# Design review: an antibody Fv against a cold-shock protein

The target is a cold-shock protein from Alphaproteobacteria, possibly a single domain of it: MALGTVKWFSTTKGYGFIRPDEGARDIFVHITALRRSGLAGLVEGERVEFELTQDSEGKASATSLRLLASAPQDKGAPDPSGD

The starting Fv, numbered sequentially along each chain: VH: EVQLQQSGTVLARPGASVKMSCEASGYTFTDYFIHWVKQRPGQGLEWIGAIFPEYDVTSYIQKFKGKAKLTAVTSTTSVYMELSSLTNEDSAVYYCTLEFFGDGLAYWGQGTLVTVSA VL: EIVLTQSPVTLSVTPGDSVSLSCRASRDLYDDLHWFQQTSHESPRLLIKYASTLESGIPSRFSGSGSGTDFTLSINSVETEDFGMYFCQQSGGADYTFGGGTKLEIK

Here is the predicted structure of the unmutated complex.
């Protein structure tokens, strides 16, 4: 299980990225993985726990996602649905 | 070795459509976005949009919604961009470019020149 | 849309000079800002990723700094092959954007 912060997510486009606490790379998350985890979407700045699922080249995406208790803050960051 | 090979120069009339290709090789085609970038002569770079072939997910900047359409064909590891209702403003070089997640837009095709003239 | 404003528009220098190019973002990008070089008739070339990470194969005279909204590309001792266009590009949102570019030209 890995921890990270939502970089952005768009329900309109059906995907987004998580900035992991460890490692230097953005982690891809597709809306189907959210739905399988019981989540309708993610908001920039949310803290998440997730599993990394890897392909044969070692590239990873997030699955089995769970929201952690959010920090108190303004969630008025740019909304991906604002096209 | 990662390669993006783009289709050749297109000469077109105003009002027509053009479809250009970007053939990808040297990596797992379905796993990463292919992005498209426009550059008019003597001008800067303009991001058009991207496609993720595994989920058939597309994204476009607002200016190109309805102008550009991205599709992917996994059997030939190719992405296509169709530009519709061509005007002189569409005369440009169009690049495809590849980003492995977290690695930036490091791989670029050679560009496709589109010229629209009456 | 995240707007990137590059300055100066044109920078005229002599080989051997050291220079800095600026990119200013319309919102906080954290470190999601990248730099490209484009010399005549070639595809853009990634120089710096995530504000300060030098891309493999890029000479160490190139460096990047900044975070949030203010970013800088530095070229220590410009060489003749460095003349051309430089673009910043953001990946902080769903839609990418490029800055308008800075032309580095020989004085």
């Amino acid at each position: 299980m890995a921890l990270g912060t939502v970089k952005w997510f768009s329900t309109t486009k059906g995907y987004g990225f998580i900035r992991p606490d460890e490692g230097a790379r953005d982690i891809f998350v597709h809306i189907t993985a959210l739905r399988r985890s019981g989540l309708a979407g993610l908001v920039e700045g949310e803290r998440v726990e997730f599993e990394l699922t890897q392909d044969s080249e070692g590239k990873a995406s997030a699955t089995s996602l769970r929201l952690l208790a959010s920090a108190p803050q303004d969630k008025g960051a740019p909304d991906p649905s604002g096209d | 070795e990662v390669q993006l090979q783009q289709s050749g120069t297109v000469l077109a009339r105003p009002g027509a459509s053009v479809k250009m290709s970007c053939e990808a090789s040297g990596y797992t085609f379905t796993d990463y976005f292919i992005h498209w970038v426009k550059q008019r002569p003597g001008q800067g770079l303009e991001w058009i949009g991207a496609i993720f072939p595994e989920y058939d997910v597309t994204s476009y900047i607002q200016k190109f919604k309805g102008k550009a359409k991205l599709t992917a064909v996994t059997s030939t590891t190719s992405v296509y961009m169709e530009l519709s209702s061509l005007t002189n403003e569409d005369s440009a070089v169009y690049y495809c470019t590849l980003e492995f997640f977290g690695d930036g837009l490091a791989y670029w095709g050679q560009g496709t020149l589109v010229t629209v003239s009456a | 849309e995240i707007v990137l404003t590059q300055s100066p528009v044109t920078l005229s220098v002599t080989p051997g000079d050291s220079v800095s190019l600026s990119c200013r973002a319309s919102r906080d990008l954290y470190d999601d800002l990248h730099w490209f070089q484009q010399t005549s008739h070639e595809s853009p070339r990634l120089l710096i990723k995530y504000a300060s990470t030098l891309e493999s194969g890029i000479p160490s005279r190139f460096s990047g700094s900044g975070s949030g909204t203010d970013f800088t590309l530095s070229i220590n001792s410009v060489e003749t092959e460095d003349f051309g266009m430089y673009f910043c590009q953001q990946s902080g949102g769903a839609d990418y954007t490029f800055g308008g570019g800075t032309k580095l030209e020989i004085k």

Every structure and binding outcome here comes from computation rather than experiment.

## Light-chain loops and the charged contacts

The way I read the prediction, light p.Tyr30Ser is a non-event for binding. Tyr30 in CDR-L1 rests against target Arg19, whereas the small serine finds no lasting partner. Light Gly93 gains a backbone hydrogen bond to target Trp8, which may compensate. The starting design remains the baseline.

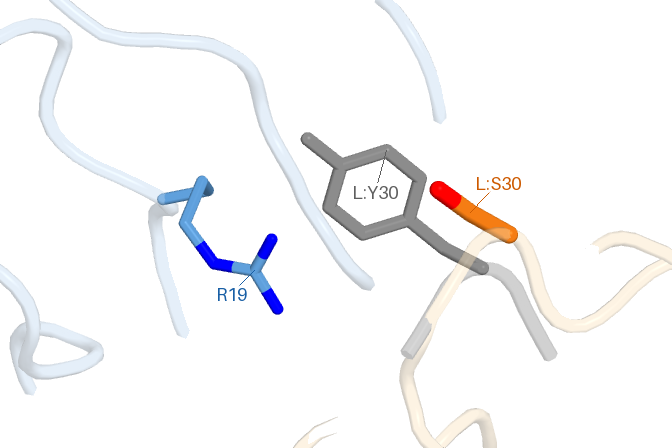
Light p.Tyr30Ser beside target Arg19, with the old side chain in gray, the new one in orange and target residues in blue. These views use one predicted model apiece and draw its polar contacts as dashes; some don't hold up in repeat predictions, and the text doesn't count them.

If heavy p.Asp31Asn, heavy p.Asp103Phe and light p.Gly92Leu are applied, binding is expected to go down. The candidate cannot be placed reliably, so only the old contacts offer clues. Asn31 removes a negative charge near target Asp55, but Phe103 cannot keep the CDR-H3 salt bridges to target Arg25 and Lys59. Leu92 adds bulk where glycine grazes target Lys7 and Trp8. No single change can be blamed, and none is kept.

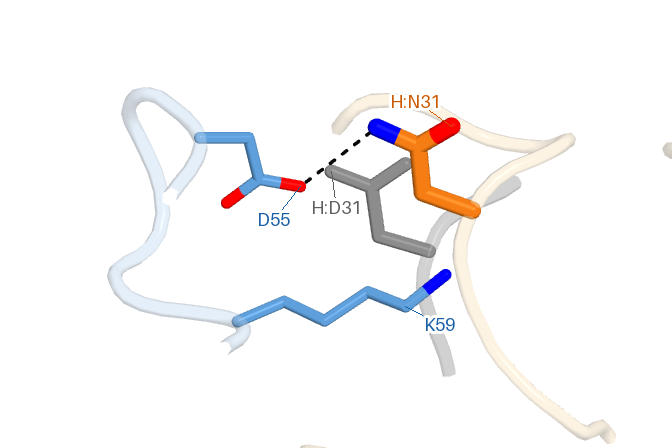
Heavy p.Asp31Asn with target Asp55 and Lys59.

What heavy p.Asp103Ser, light p.Arg27Tyr and light p.Asp95Trp produce is weaker predicted binding. The pose is uncertain. Light Arg27 only brushes target Glu44, but both aspartates form salt bridges, heavy Asp103 with target Arg25 and Lys59 and light Asp95 with target Lys13. Removing both acids from this basic surface is a plausible cause. The baseline stands.

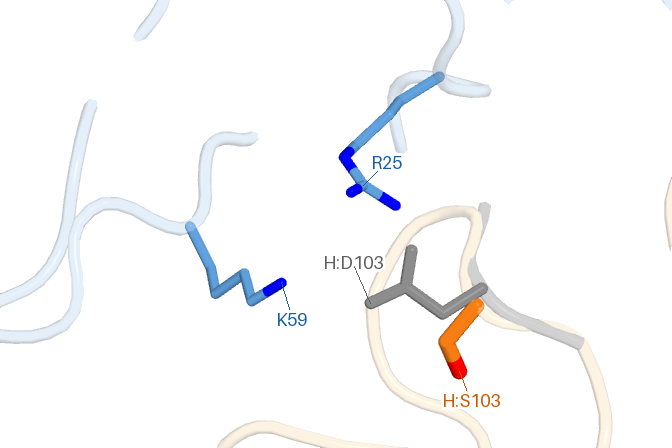
Heavy p.Asp103Ser, laid onto the baseline pose, with target Arg25 and Lys59.

Predicted binding with light p.Asp95Glu worsens. Asp95 in CDR-L3 pairs with target Lys13, and glutamate keeps the charge while adding one methylene. Even so, no dependable pose emerges. I infer that side-chain length matters here as well as charge, and the aspartate stays.

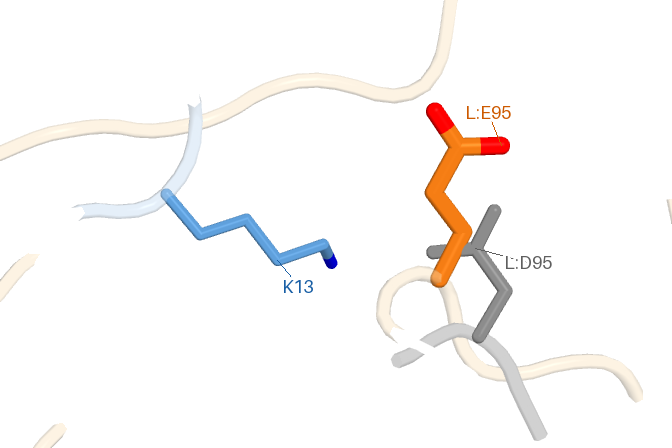
Light p.Asp95Glu next to target Lys13.

## The aromatic face and its rim

As I see it, heavy p.Tyr55Trp, heavy p.Asp103Gln and light p.Ala94Val together leave predicted binding about level. In CDR-H2, Tyr55 touches target His30, and the larger tryptophan also reaches Tyr15 and Phe28. Val94 sits against target Trp8 and Lys13, as alanine does. Gln103 gives up the aspartate's salt bridges, and the bridge from light Asp95 to target Lys13 also disappears. Extra packing may offset the lost charge pairs, so those pairs do not look indispensable. The baseline is unchanged.

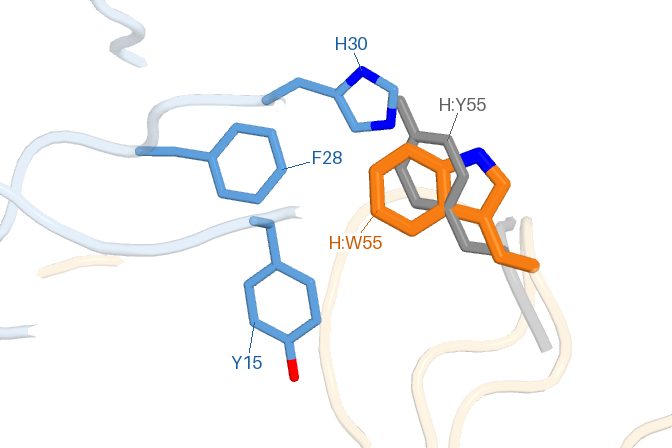
Heavy p.Tyr55Trp with target Tyr15, Phe28 and His30, the old binder laid onto the new pose.

With heavy p.Tyr55Ser, heavy p.Val57Leu and light p.Gly93Met, modelled binding goes down, and no trustworthy pose is found. Ser55 removes the ring that meets target His30, Leu57 enlarges a side chain lying on target Tyr15, and Met93 replaces a flexible glycine near target Trp8. The lost ring and the lost glycine are both suspects. The candidate is dropped.

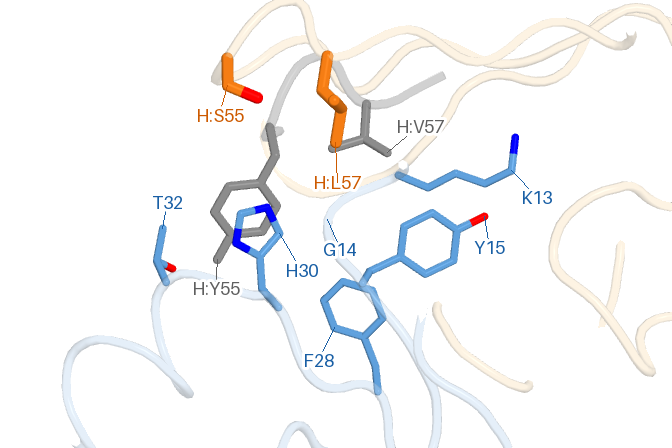
Heavy p.Val57Leu and p.Tyr55Ser near target Tyr15, Phe28 and His30.

Heavy p.Phe33Ile, light p.Arg27Ile and light p.Asp32Tyr produce weaker predicted binding. Where this candidate sits is unclear. In the baseline, heavy Phe33 covers target Tyr15 and Phe28, light Arg27 is peripheral, and light Asp32 forms salt bridges with target Lys7 and Arg19. Tyrosine would relieve a repulsion from target Asp26 but forfeit both bridges, which may be a poor trade. None of the changes is retained.

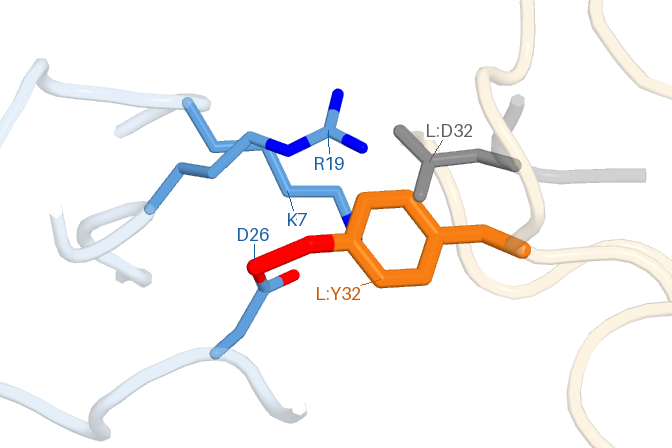
Light p.Asp32Tyr among target Lys7, Arg19 and Asp26.

Predicted binding with heavy p.Phe52Ile, heavy p.Val57Asn and light p.Ala94Pro improves. Phe52 contacts target Phe28, while the branched isoleucine meets both Tyr15 and Phe28. Asn57 trades valine's packing on target Tyr15 for hydrogen bonds to His30 and the Lys13 backbone. Pro94 keeps alanine's contacts with target Trp8 and Lys13 and may stiffen CDR-L3. The credit cannot be divided, and all three changes enter the baseline.

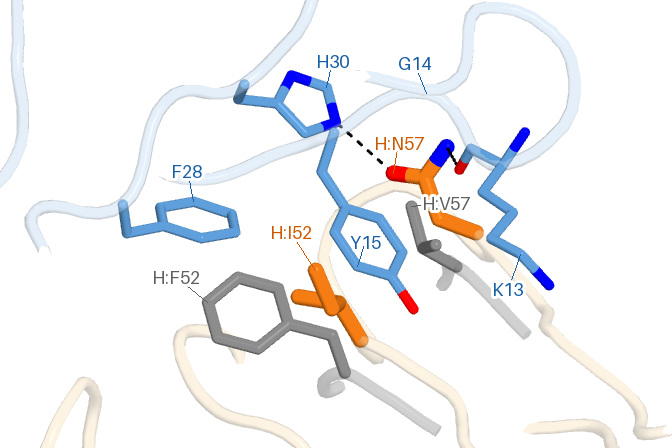
Heavy p.Val57Asn and p.Phe52Ile with target Lys13, Tyr15, Phe28 and His30.

## The flanks at target Glu44 and His30

By my reading, light p.Gly92Arg makes no real difference to predicted binding. Glycine hardly reaches the target, whereas arginine lies along target Lys7 and forms a salt bridge with Glu44. The new contacts do not explain the flat result, though exposed salt bridges often repay little more than the cost of shedding water. The baseline keeps Gly92.

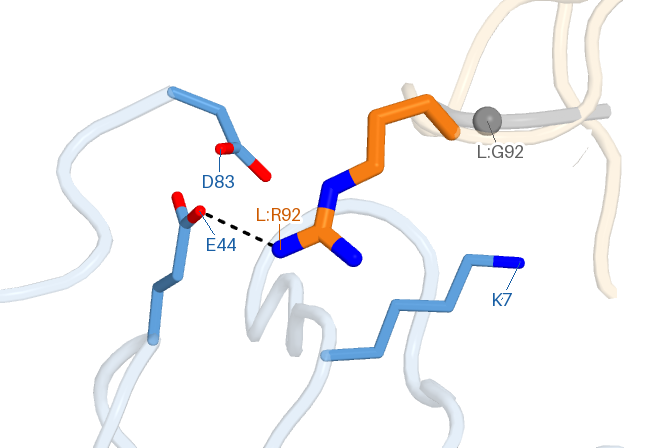
Light p.Gly92Arg near target Lys7 and Glu44.

If heavy p.Asp31Trp is applied, binding is expected to go up. Asp31 in CDR-H1 has no stable partner in the baseline, while the indole packs against target His30. Heavy Thr28 also gains contacts with target Glu57, and heavy Asn57 with target Tyr15. The gain belongs to this one change, probably because a large ring covers surface that the aspartate leaves unused. Trp31 joins the baseline.

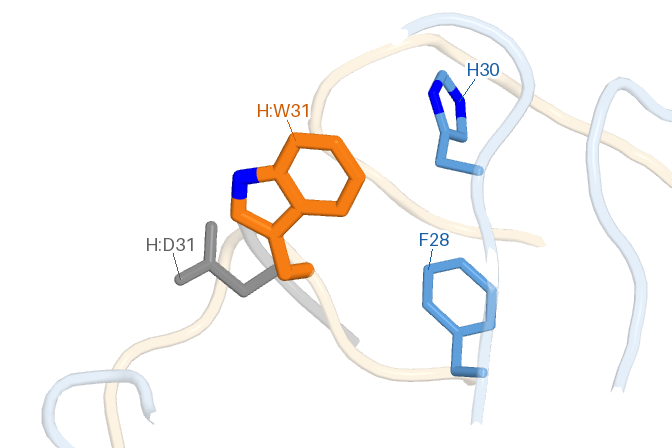
Heavy p.Asp31Trp beside target Phe28 and His30.

## The Lys13 loop and the central strands

What heavy p.Ile52Met, light p.Pro94Gln and light p.Asp95Gly produce is much weaker predicted binding. Met52 keeps target Phe28 but loses Tyr15. Gln94 still touches target Trp8 and swaps packing on Lys13 for a hydrogen bond, while Gly95 abandons the salt bridge to that lysine. Replacing proline and introducing glycine side by side may also loosen CDR-L3. The baseline stays.

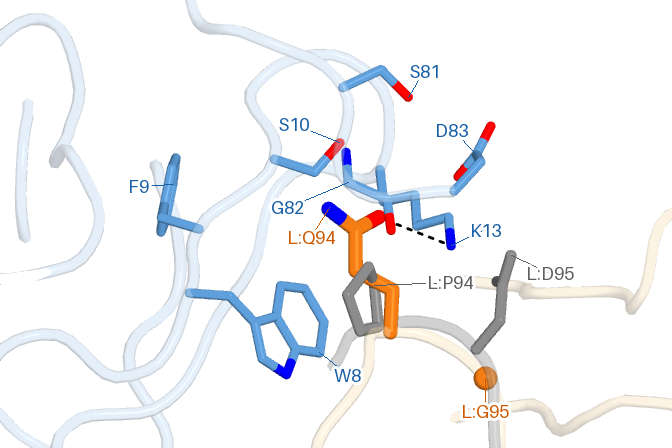
Light p.Pro94Gln and p.Asp95Gly near target Trp8 and Lys13.

Predicted binding with heavy p.Phe33Met, heavy p.Asn57Leu and light p.Gly92Arg improves greatly. The pose shifts. Met33 retains only target Phe17 of the three rings that Phe33 touches, while Leu57 gives up asparagine's hydrogen bonds and packs across target Tyr15, Phe28 and His30. Arg92 bonds to the target Lys7 backbone and pairs with Glu44, despite lying near the positive Arg19. Light Arg27 now pairs with target Glu44 too.

Arg92 has little effect alone, and Leu57 also appears in an earlier candidate that fares worse, so the benefit probably depends on the combination and its new seating. All three changes pass into the baseline.

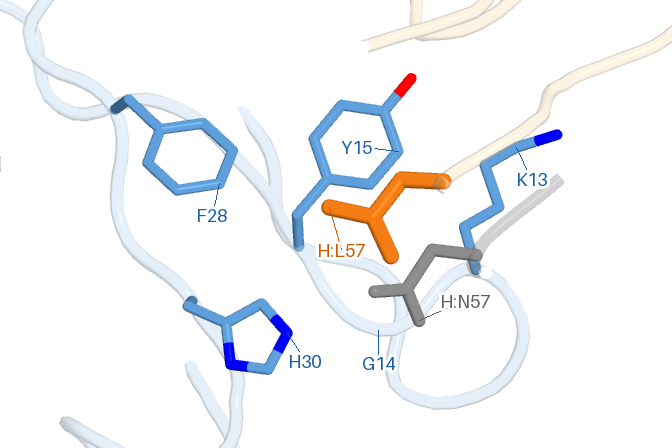
Heavy p.Asn57Leu with target Tyr15, Phe28 and His30.

The way I read the model, heavy p.Ser59Thr, heavy p.Phe101Trp and light p.Asp32Asn are a large loss for binding. Thr59 still touches target Lys13 but lacks serine's hydrogen bond. Trp101 in CDR-H3 keeps target Phe17 and gains a backbone hydrogen bond with Asp26, but loses Phe28. Neutral Asn32 cannot keep the salt bridge to target Arg19. These modest substitutions each surrender a contact, and the costs may add up. None is carried forward.

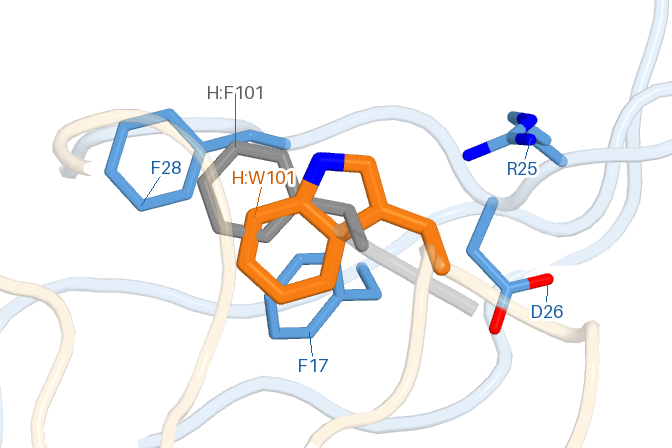
Heavy p.Phe101Trp among target Phe17, Arg25, Asp26 and Phe28.

If heavy p.Ile52Val, heavy p.Tyr55Ser and light p.Gly93Phe are applied, predicted binding falls sharply. No convincing pose results. Ile52 and Tyr55 together cover target Tyr15, Phe28 and His30, so shrinking both probably leaves those rings underpacked. However, both candidates with Ser55 also put a bulky residue at light Gly93, beside target Trp8, so the two effects cannot be separated. The baseline is retained.

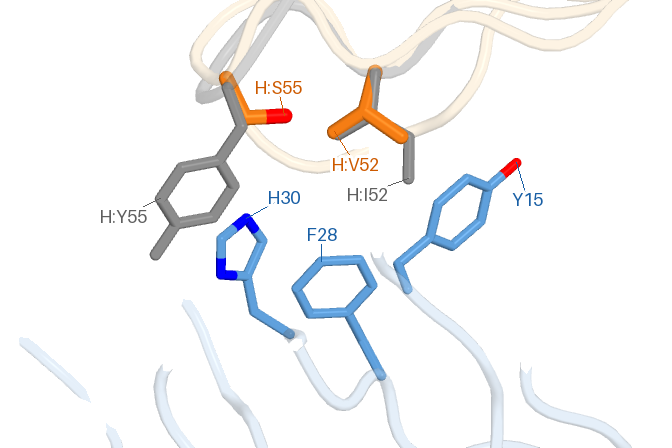
Heavy p.Ile52Val and p.Tyr55Ser, laid onto the baseline pose, with target Tyr15, Phe28 and His30.

## The polar perimeter

Heavy p.Ser59Tyr, heavy p.Gly102Arg and light p.Asp31Glu produce far weaker predicted binding, with the pose unresolved. Tyr59 may be too large where serine hydrogen-bonds to target Lys13. Arg102 would bring bulk and positive charge near target Arg25 and Asp26. Glu31 lengthens an acid that already bridges target Arg19 and Arg25. Any of these could be responsible, and the candidate is set aside.

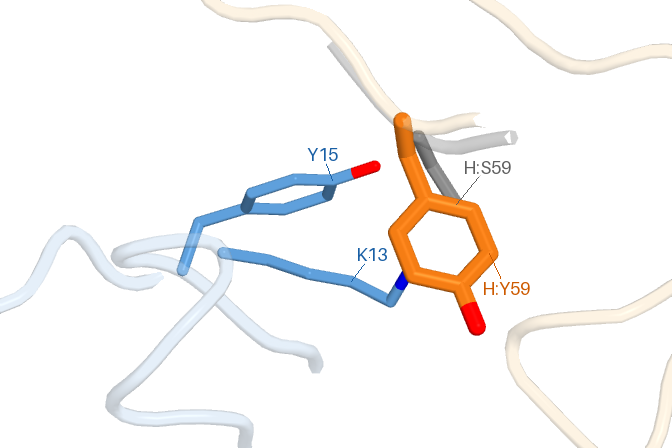
Heavy p.Ser59Tyr, laid onto the baseline pose, with target Lys13 and Tyr15.

Predicted binding with heavy p.Thr28Ala, light p.Tyr30Phe and light p.Arg92Ser worsens. Ala28 loses only faint contacts with target Glu57 and Lys59. Phe30 packs on target Arg19, while light Asp31 loses its bridge to that residue. Ser92 gives up arginine's bonds to target Glu44 and the Lys7 backbone. Arginine may matter more in the shifted pose, though this candidate does not isolate it. The baseline stands.

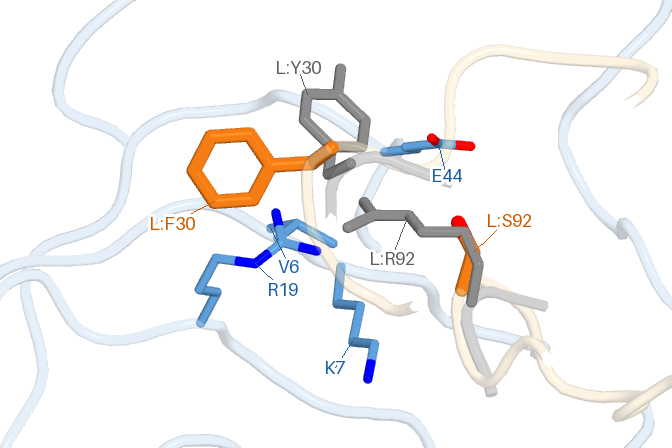
Light p.Arg92Ser and p.Tyr30Phe near target Lys7, Arg19 and Glu44.

## What the target favors

The best design carries heavy p.Asp31Trp, p.Phe33Met, p.Phe52Ile and p.Val57Leu, with light p.Gly92Arg and p.Ala94Pro. It is predicted to bind far better than the start, and its interface is modelled with confidence.

Its sequences are: VH: EVQLQQSGTVLARPGASVKMSCEASGYTFTWYMIHWVKQRPGQGLEWIGAIIPEYDLTSYIQKFKGKAKLTAVTSTTSVYMELSSLTNEDSAVYYCTLEFFGDGLAYWGQGTLVTVSA VL: EIVLTQSPVTLSVTPGDSVSLSCRASRDLYDDLHWFQQTSHESPRLLIKYASTLESGIPSRFSGSGSGTDFTLSINSVETEDFGMYFCQQSRGPDYTFGGGTKLEIK

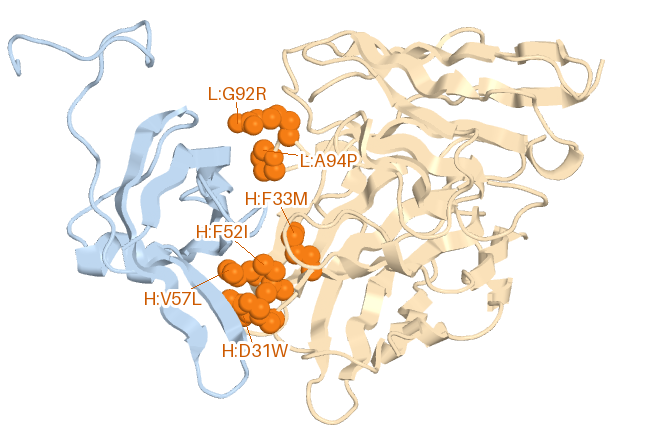
The whole final complex, with the target in pale blue, the binder in pale orange and side chains that differ from the start as orange spheres.

The predictions favor hydrophobic cover over the target's exposed strand residues Tyr15, Phe17, Phe28 and His30. The heavy chain supplies it through aliphatic side chains at Met33, Ile52 and Leu57 and rings at Trp31, Tyr55 and Phe101. Trp31 is the only gain traced to a single change, and in the best design it lies against target Phe28, Lys59 and Ser61.

Around that face, the predictions favor short acids opposite the target's basic residues: light Asp31 at Arg19 and Arg25, light Asp32 at Arg19, and light Asp95 at Lys13. Small heavy Ser59 also hydrogen-bonds to target Lys13, and compact light Pro94 fits against Trp8. Heavy Glu54 pairs with target Lys59, while light Arg27 and Arg92 meet the acidic target Glu44.

The clearest thing to avoid is lengthening light Asp95 to glutamate. On the weaker evidence of combined changes, the predictions also disfavor shrinking heavy Tyr55, neutralizing light Asp32, and adding bulk at heavy Ser59, heavy Gly102 or light Gly93.